Side-chain swaps in an antibody against a bacterial FeoA domain-containing protein

The target is a bacterial FeoA domain-containing protein, with this sequence: MPLTKLETGGKARIAELSGERRYLSRITSIGLNVGCEIEMMQNVKSCPLLVYGRDTMIALNRAESDHILVEVL

The binder is an antibody Fv, whose heavy-chain and light-chain variable domains start as: VH: QVQLVQSGAEVKKPGSSVKVSCKASGYTSDNNDIHWVRQAPGQGLEWMGIIDISDGFTYYNQRFKGRVTITADESTSTAYMELSSLRSEDTAVYYCARGDDDETALPYWGQGTLVTVSS VL: DIVMTQTPLSLSVTPGQPASISCRSSQSVMYDEDTDLLHWYLQKPGQSPQLLIYKASNRASGVPDRFSGSGSGTDFTLKISRVEAEDVGVYYCMQGFLAPLTFGQGTKLEIK

This is the structural model for those sequences.
Amino acid sequence: MPLTKLETGGKARIAELSGERRYLSRITSIGLNVGCEIEMMQNVKSCPLLVYGRDTMIALNRAESDHILVEVL
Amino acid sequence: QVQLVQSGAEVKKPGSSVKVSCKASGYTSDNNDIHWVRQAPGQGLEWMGIIDISDGFTYYNQRFKGRVTITADESTSTAYMELSSLRSEDTAVYYCARGDDDETALPYWGQGTLVTVSS
Amino acid sequence: DIVMTQTPLSLSVTPGQPASISCRSSQSVMYDEDTDLLHWYLQKPGQSPQLLIYKASNRASGVPDRFSGSGSGTDFTLKISRVEAEDVGVYYCMQGFLAPLTFGQGTKLEIK
Repeated sequence: MPLTKLETGGKARIAELSGERRYLSRITSIGLNVGCEIEMMQNVKSCPLLVYGRDTMIALNRAESDHILVEVL
Repeated sequence: QVQLVQSGAEVKKPGSSVKVSCKASGYTSDNNDIHWVRQAPGQGLEWMGIIDISDGFTYYNQRFKGRVTITADESTSTAYMELSSLRSEDTAVYYCARGDDDETALPYWGQGTLVTVSS
Repeated sequence: DIVMTQTPLSLSVTPGQPASISCRSSQSVMYDEDTDLLHWYLQKPGQSPQLLIYKASNRASGVPDRFSGSGSGTDFTLKISRVEAEDVGVYYCMQGFLAPLTFGQGTKLEIK
């Protein structure tokens, strides 16, 4: 499922990454790779997505995050 | 042009509920989010919550989460805010507001609905 | 919750003079290293709020260029280069970074 559909408090594993190359290069360089486990800390429309993964909080652009697919844990 | 038209003013007794409607028209984007913001007389603005009309997603300010319910009817592009267990301090103007694509700001506001809670 | 603090809370200005309003957030409202989710509104007497400035420094459609916004992170300023009678009302900052969305207390601007 798209990361943008993971509810606040939800936990998931990154399954696929696609979309804009510059954006994906940035998020993978901070450790959000396929297989990474994350927790959705904020998923509120009109706000950025805030995810916790690899011991850090990461703010993500909502539109580009539609291309990050996750498996709910 | 984007318009948000709200239901009319209401007078309520303490302990009752109120349901305010907000009809959206003239969409300029794919953003279907309706926010609810209130303003007590002579006071500032207080965000209550948000709904996406298209899928029913909601998020509430924790200050109201036991008493506020936001719903929508996608077929009429109408959002509703219901506040229960009304108290005198809930006397306020209740606004709906809408964002635009790629912005977290609120460029579009309804005209406001005065809700007066008095015994 | 992010607390938004405005100063001053009241401002009385002679027409044609500049005005400046400060807004400070209790934590950063910047994401993506260059985008501040800080917005300014004007509520004229008897009216709904209207958007003036979005993302710290961008004027909304139809807003005169005498209005400008600046700042980053936690410290933001709205400036009116020459105040006009139609600028009377209450100015609010709002952050869009962390739910619940929160507003400053408001700054009432009056003509002296």

The site centres on a target loop running from N43 to P48, which includes hydrophobic V44, positively charged K45 and polar S46. Around it lie strand residues Q42, L50, A59 and L60, loop residue N61 and helix residue R26.

All structures and binding outcomes here are a computer model's predictions, not measurements. Numbering runs sequentially along each chain and follows no antibody scheme. Each variant is made from, and compared with, the working design, meaning the best so far. At first this is the starting antibody, which the model cannot place reliably on the target.

Variant 1. Heavy-chain Y59F removes a hydroxyl from a CDR-H2 tyrosine whose starting contacts are unknown. If this swap is introduced, predicted binding stays about the same. The phenylalanine rests against target V44, and the hydroxyl seems to matter little at this stage. The working design keeps its tyrosine.

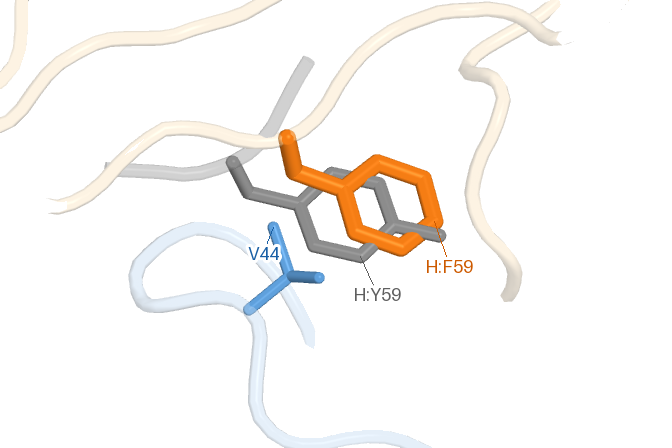
Heavy-chain Y59F beside target V44, with the old side chain in gray, the new one in orange and target residues in blue. Dashes in these pictures mark polar contacts in a single prediction; the text goes by what most predictions agree on, which may be fewer bonds.

Variant 2. Heavy-chain I50H puts a polar ring in place of a CDR-H2 isoleucine with no established partners. For this variant, the modelled interface binds about as before. Its placement remains uncertain, and the swap is set aside.

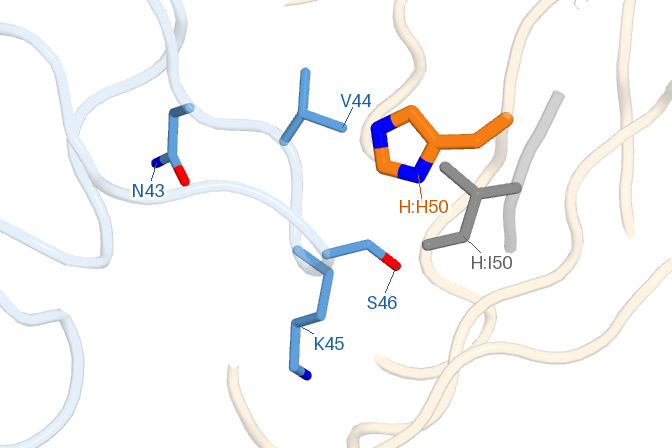
Heavy-chain I50H with target N43, V44, K45 and S46.

Variant 3. The binder is changed by light-chain L98Q, which trades a CDR-L3 leucine of unknown contacts for a polar amide. What follows for predicted binding is essentially no net effect. The model still finds no dependable arrangement, and leucine stays.

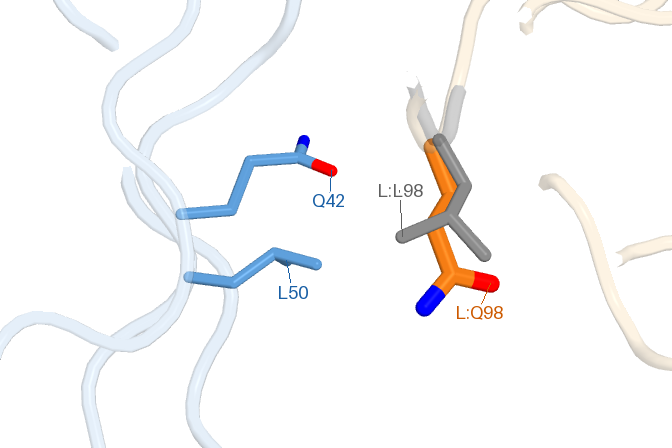
Light-chain L98Q with target Q42 and L50.

Variant 4. Heavy-chain T104R replaces a small CDR-H3 threonine, also without assigned contacts, with a long, positively charged side chain. This variant is predicted to bind less strongly and is dropped. Added positive charge may suit a site bearing lysine and arginine poorly, but there is no trustworthy structure to support that guess.

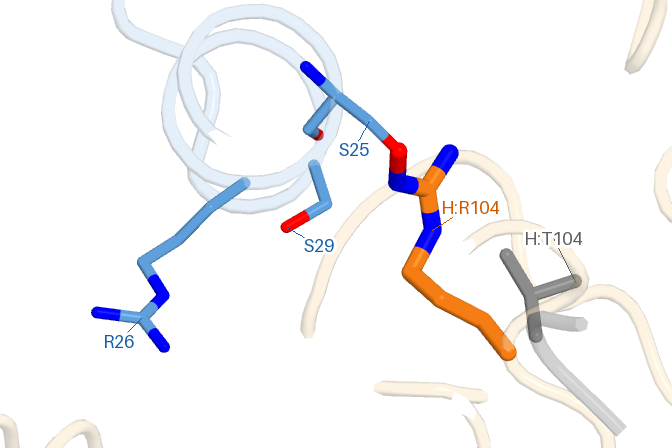
Heavy-chain T104R with target S25, R26 and S29, the old binder laid onto the new pose.

Variant 5. Light-chain F97Y adds a hydroxyl to a CDR-L3 ring whose position on the target is unresolved. Were the binder to take on this swap, the expected result would be little change in binding. The complex stays poorly defined, so phenylalanine is retained.

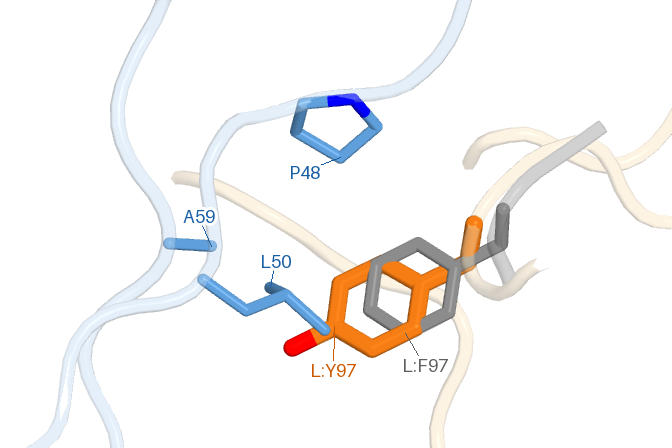
Light-chain F97Y with target P48, L50 and A59.

Variant 6. Heavy-chain I50V shortens the unplaced CDR-H2 isoleucine by one carbon. If valine is introduced, computed binding holds roughly level, again without a reliable placement. Neither a smaller hydrophobic residue nor histidine makes a clear difference here, and isoleucine remains.

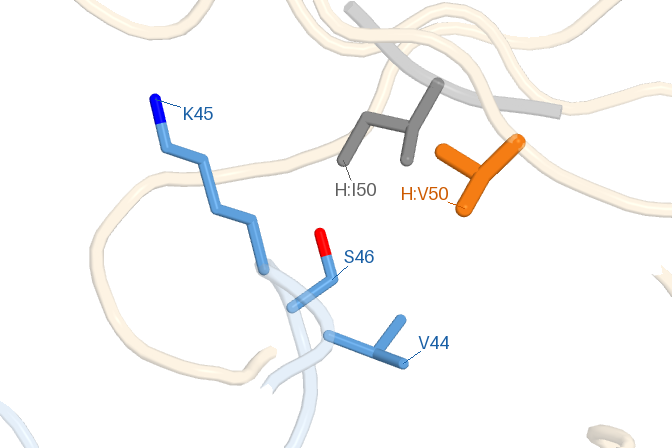
Heavy-chain I50V with target V44, K45 and S46.

Variant 7. Light-chain D32N neutralizes a CDR-L1 aspartate of undetermined contacts while preserving its shape. For this variant, the interface is predicted to bind much the same, and aspartate stays. With both complexes uncertain, the tie says little about the value of the charge in a well-seated antibody.

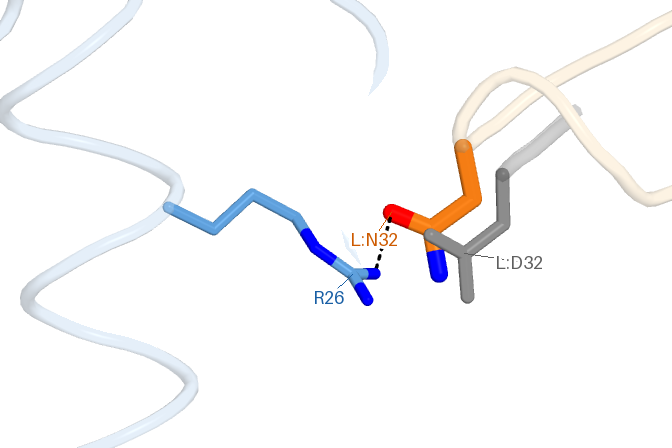
Light-chain D32N with target R26.

Variant 8. The binder is changed by light-chain A99M, which gives a CDR-L3 alanine with no known partners a long, flexible hydrophobic side chain. What follows in the model is impaired binding. No dependable contacts emerge to explain the loss, and the swap is discarded.

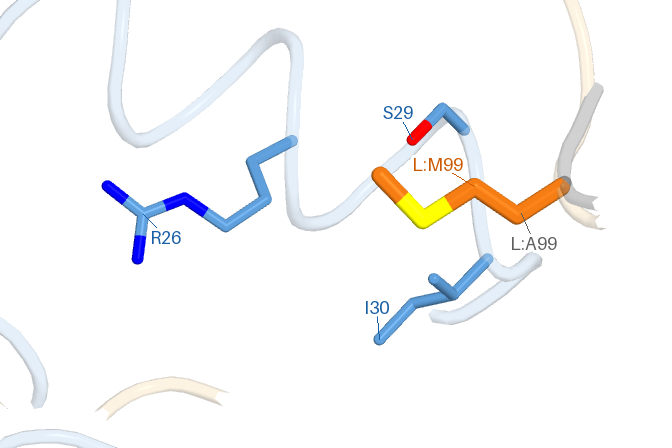
Light-chain A99M with target R26, S29 and I30, the old binder superimposed on the new pose.

Variant 9. Light-chain A99Q replaces the same alanine with a side chain about as long as methionine, but polar. This variant probably binds less strongly, by the model's estimate, and its placement is also unsettled. Since both a hydrophobic and a polar replacement fare worse, size is a plausible common cause. Alanine is kept.

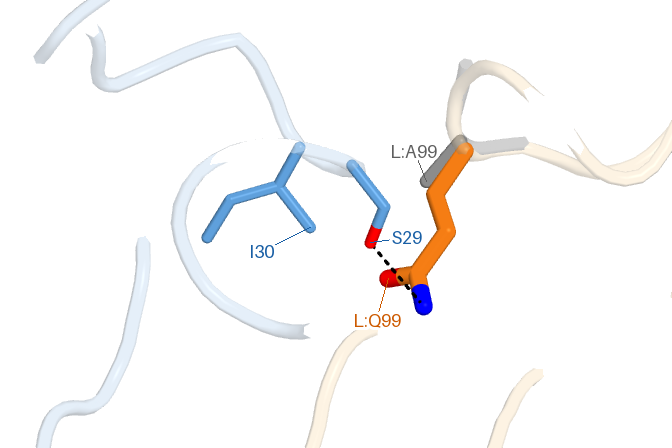
Light-chain A99Q with target S29 and I30, the old binder superimposed on the new pose.

Variant 10. Light-chain Y31L exchanges a CDR-L1 tyrosine, whose contacts are unresolved, for a smaller, branched hydrophobic residue. Were the binder to take on this swap, the predicted result would be a large improvement in binding. The antibody now has a defined position, with the leucine lying against target P48, A59, L60 and N61. Leucine probably fits this mostly nonpolar patch more easily than a bulky ring does. This variant becomes the working design.

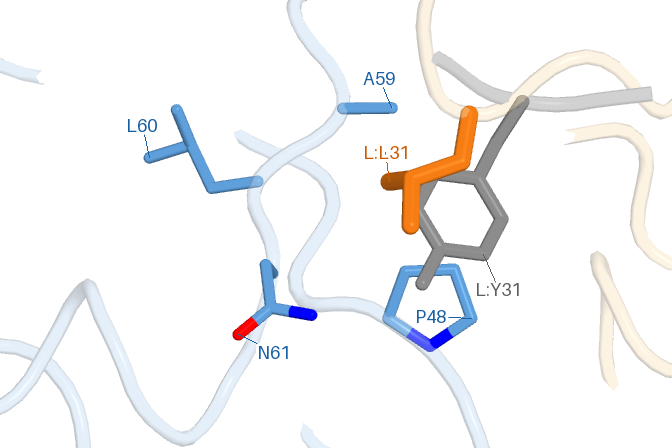
Light-chain Y31L with target P48, A59, L60 and N61.

Variant 11. Light-chain F97R puts a charge in CDR-L3. In the working design, the phenylalanine covers target P48, L50 and A59, and its backbone hydrogen-bonds to target Q42. If arginine is introduced, binding is expected to weaken. The backbone bond survives but the nonpolar contacts disappear, which suggests that the ring's packing matters in its own right. Phenylalanine stays.

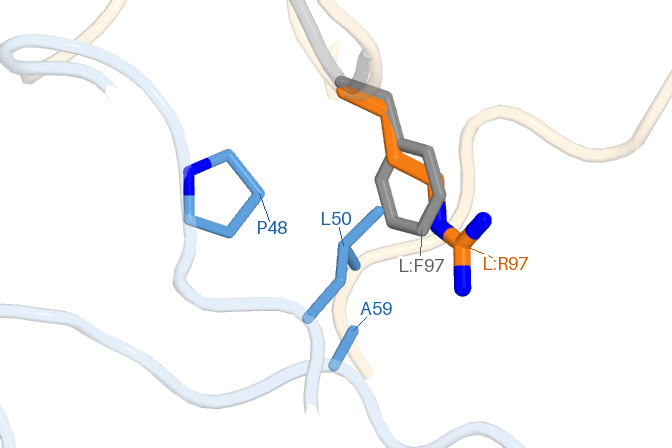
Light-chain F97R with target P48, L50 and A59.

Variant 12. Heavy-chain D55W places a large aromatic residue where a CDR-H2 aspartate forms a salt bridge with target K45. For this variant, the modelled interface binds far worse. The tryptophan touches target K5, the salt bridge is gone, and nearby heavy-chain F57 loses its hold on target V44 and K45. The swap appears both to remove a charge pair and to disturb a neighbour, and it is rejected.

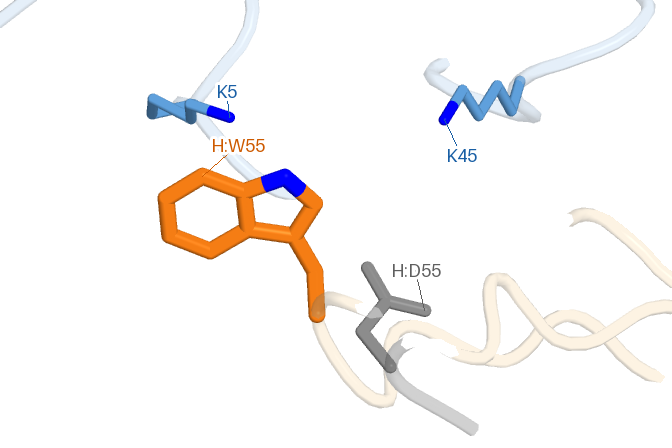
Heavy-chain D55W with target K5 and K45.

Variant 13. The binder is changed by heavy-chain Y59S, which shrinks a CDR-H2 tyrosine that now leans on target V44. What follows is a predicted impairment of binding. Serine still reaches that valine, but probably covers less of it or gives the surrounding loops less support. Tyrosine is retained.

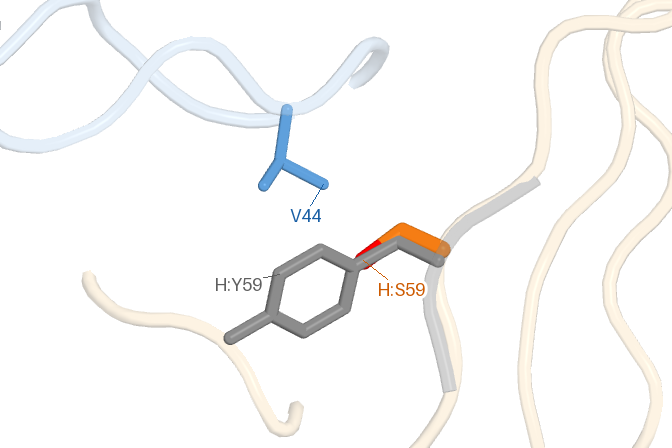
Heavy-chain Y59S with target V44.

Variant 14. Heavy-chain Y59L offers target V44 a branched hydrophobic neighbour in place of the same tyrosine. This variant is predicted to bind far less strongly, and the model can no longer place it reliably. Together with the serine result and the earlier tie for phenylalanine, this suggests a preference for an aromatic ring. The contacts do not explain why leucine costs more than serine. The working design is unchanged.

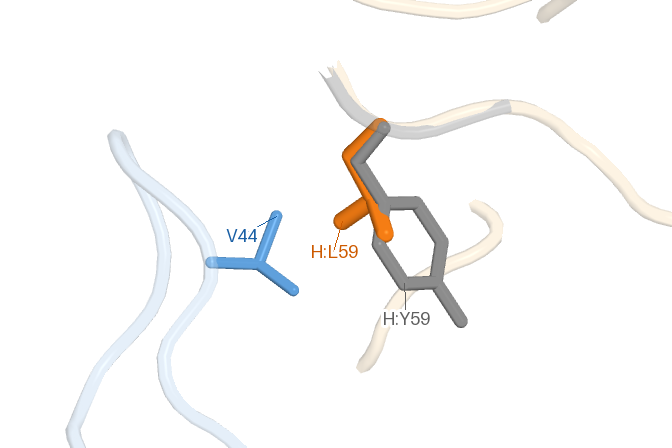
Heavy-chain Y59L with target V44, the variant laid onto the earlier design's pose.

Variant 15. Heavy-chain D33L replaces a CDR-H1 aspartate that hydrogen-bonds to target S46 with a nonpolar residue of similar shape. Were the binder to take on this swap, the computed result would be an improvement in binding. Leucine gives up the hydrogen bond and nestles against target K45 and S46. Heavy-chain D52 also gains packing against that lysine, while heavy-chain I50 loses it. Burying a charge is costly, so nonpolar contact may be worth more here than the bond it replaces. The swap joins the working design.

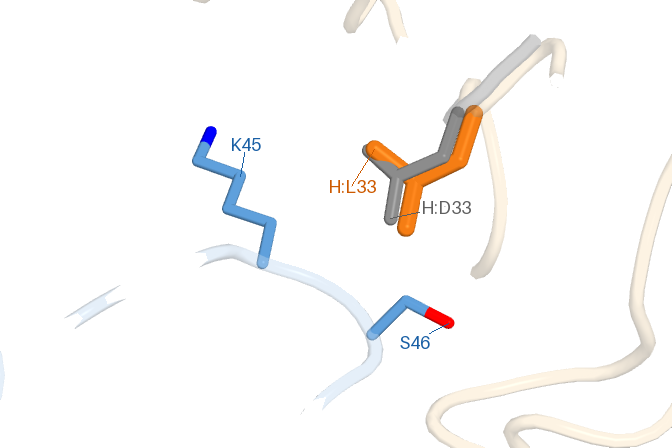
Heavy-chain D33L with target K45 and S46.

Variant 16. Light-chain F97I keeps this CDR-L3 position hydrophobic but removes the ring that spans target P48, L50 and A59. If isoleucine is introduced, predicted binding weakens. The backbone bond to target Q42 and the contact with P48 persist, but L50 and A59 are no longer reached. As with arginine, lost coverage of the patch is the likely cause, and phenylalanine is kept.

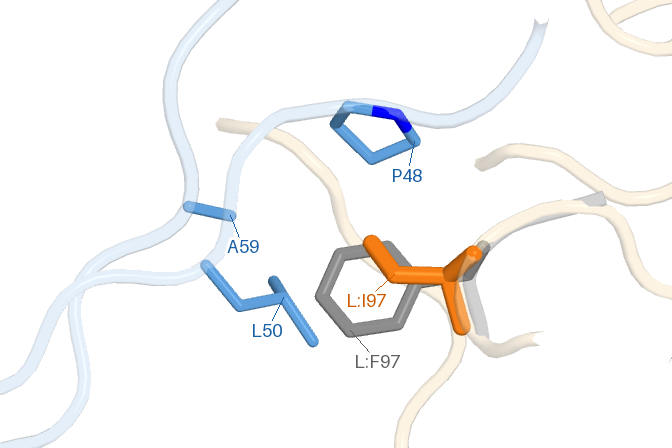
Light-chain F97I with target P48, L50 and A59.

Variant 17. Light-chain G96N adds an amide side chain to a CDR-L3 glycine that only grazes target S46, C47 and P48. For this variant, the interface is predicted to bind better. The asparagine forms a hydrogen bond to the backbone of target S46, probably securing the loop across a gap that glycine leaves open. The swap is carried into the working design.

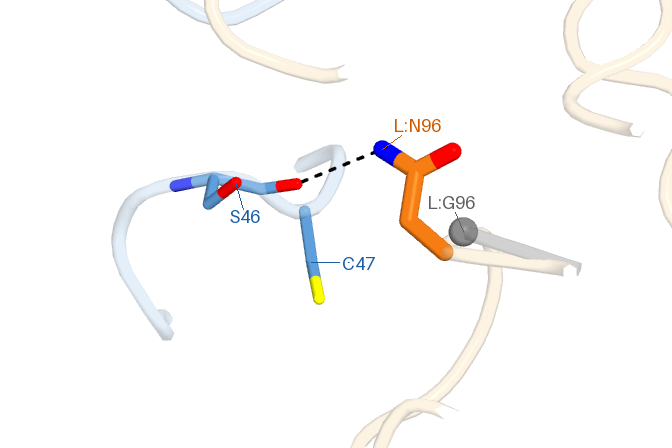
Light-chain G96N with target S46 and C47.

Variant 18. The binder is changed by light-chain L31W, enlarging the CDR-L1 leucine that currently sits against target P48, A59 and L60. What follows for modelled binding is impairment. Tryptophan touches the same residues and target N61 as well, so the contacts alone do not explain the loss. Tyrosine also does worse than leucine here, which suggests that large rings fit awkwardly. Leucine stays.

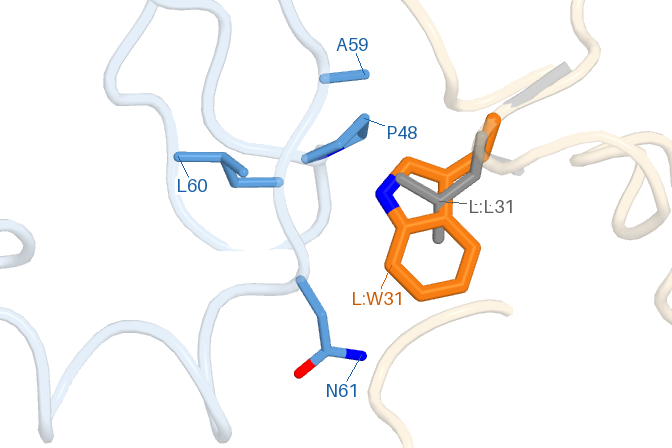
Light-chain L31W with target P48, A59, L60 and N61.

The best design overall combines light-chain Y31L, heavy-chain D33L and light-chain G96N. It is predicted to bind far better than the start, and its interface is modelled with confidence. Its sequence is: VH: QVQLVQSGAEVKKPGSSVKVSCKASGYTSDNNLIHWVRQAPGQGLEWMGIIDISDGFTYYNQRFKGRVTITADESTSTAYMELSSLRSEDTAVYYCARGDDDETALPYWGQGTLVTVSS VL: DIVMTQTPLSLSVTPGQPASISCRSSQSVMLDEDTDLLHWYLQKPGQSPQLLIYKASNRASGVPDRFSGSGSGTDFTLKISRVEAEDVGVYYCMQNFLAPLTFGQGTKLEIK

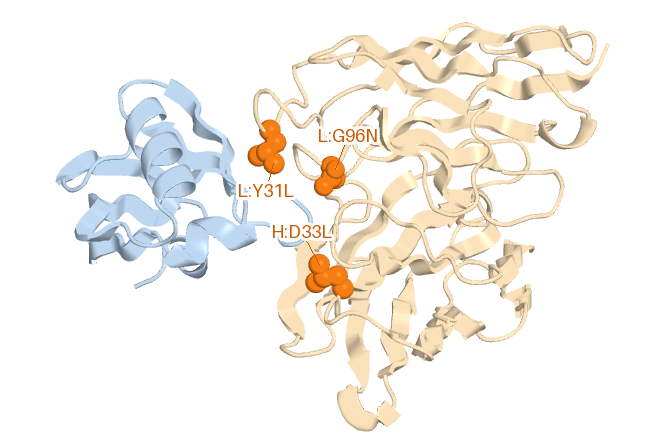
The whole final complex, with the target in pale blue, the binder in pale orange and the side chains that differ from the start as orange spheres.

Against this target, the predictions favor hydrophobic side chains of the appropriate shape over the patch formed by target P48, L50, A59 and L60. That means a compact leucine at light-chain 31 and an aromatic ring at light-chain 97, with light-chain L37 also touching the proline. Nearby, the backbones of light-chain F97 and A99 hydrogen-bond to target Q42. Light-chain D32 pairs with target R26, although no variant demonstrates a benefit from that charge.

Along the target loop, the predictions favor an aromatic residue at heavy-chain 59 against target V44, which heavy-chain F57 and light-chain A99 also contact. Target K45 is met by salt bridges from heavy-chain D52 and D55 and by nonpolar contact from heavy-chain L33 and F57. For target S46, the favored addition is an asparagine at light-chain 96 that reaches its backbone, alongside hydrogen bonds from heavy-chain H35 and the backbone of heavy-chain E103.

The predictions argue against bulky rings at light-chain 31, giving up the ring at light-chain 97 or heavy-chain 59, and trading the acid at heavy-chain 55 for tryptophan. They also disfavor long side chains at light-chain 99 and arginine at heavy-chain 104, though those results come from uncertain complexes and deserve less weight.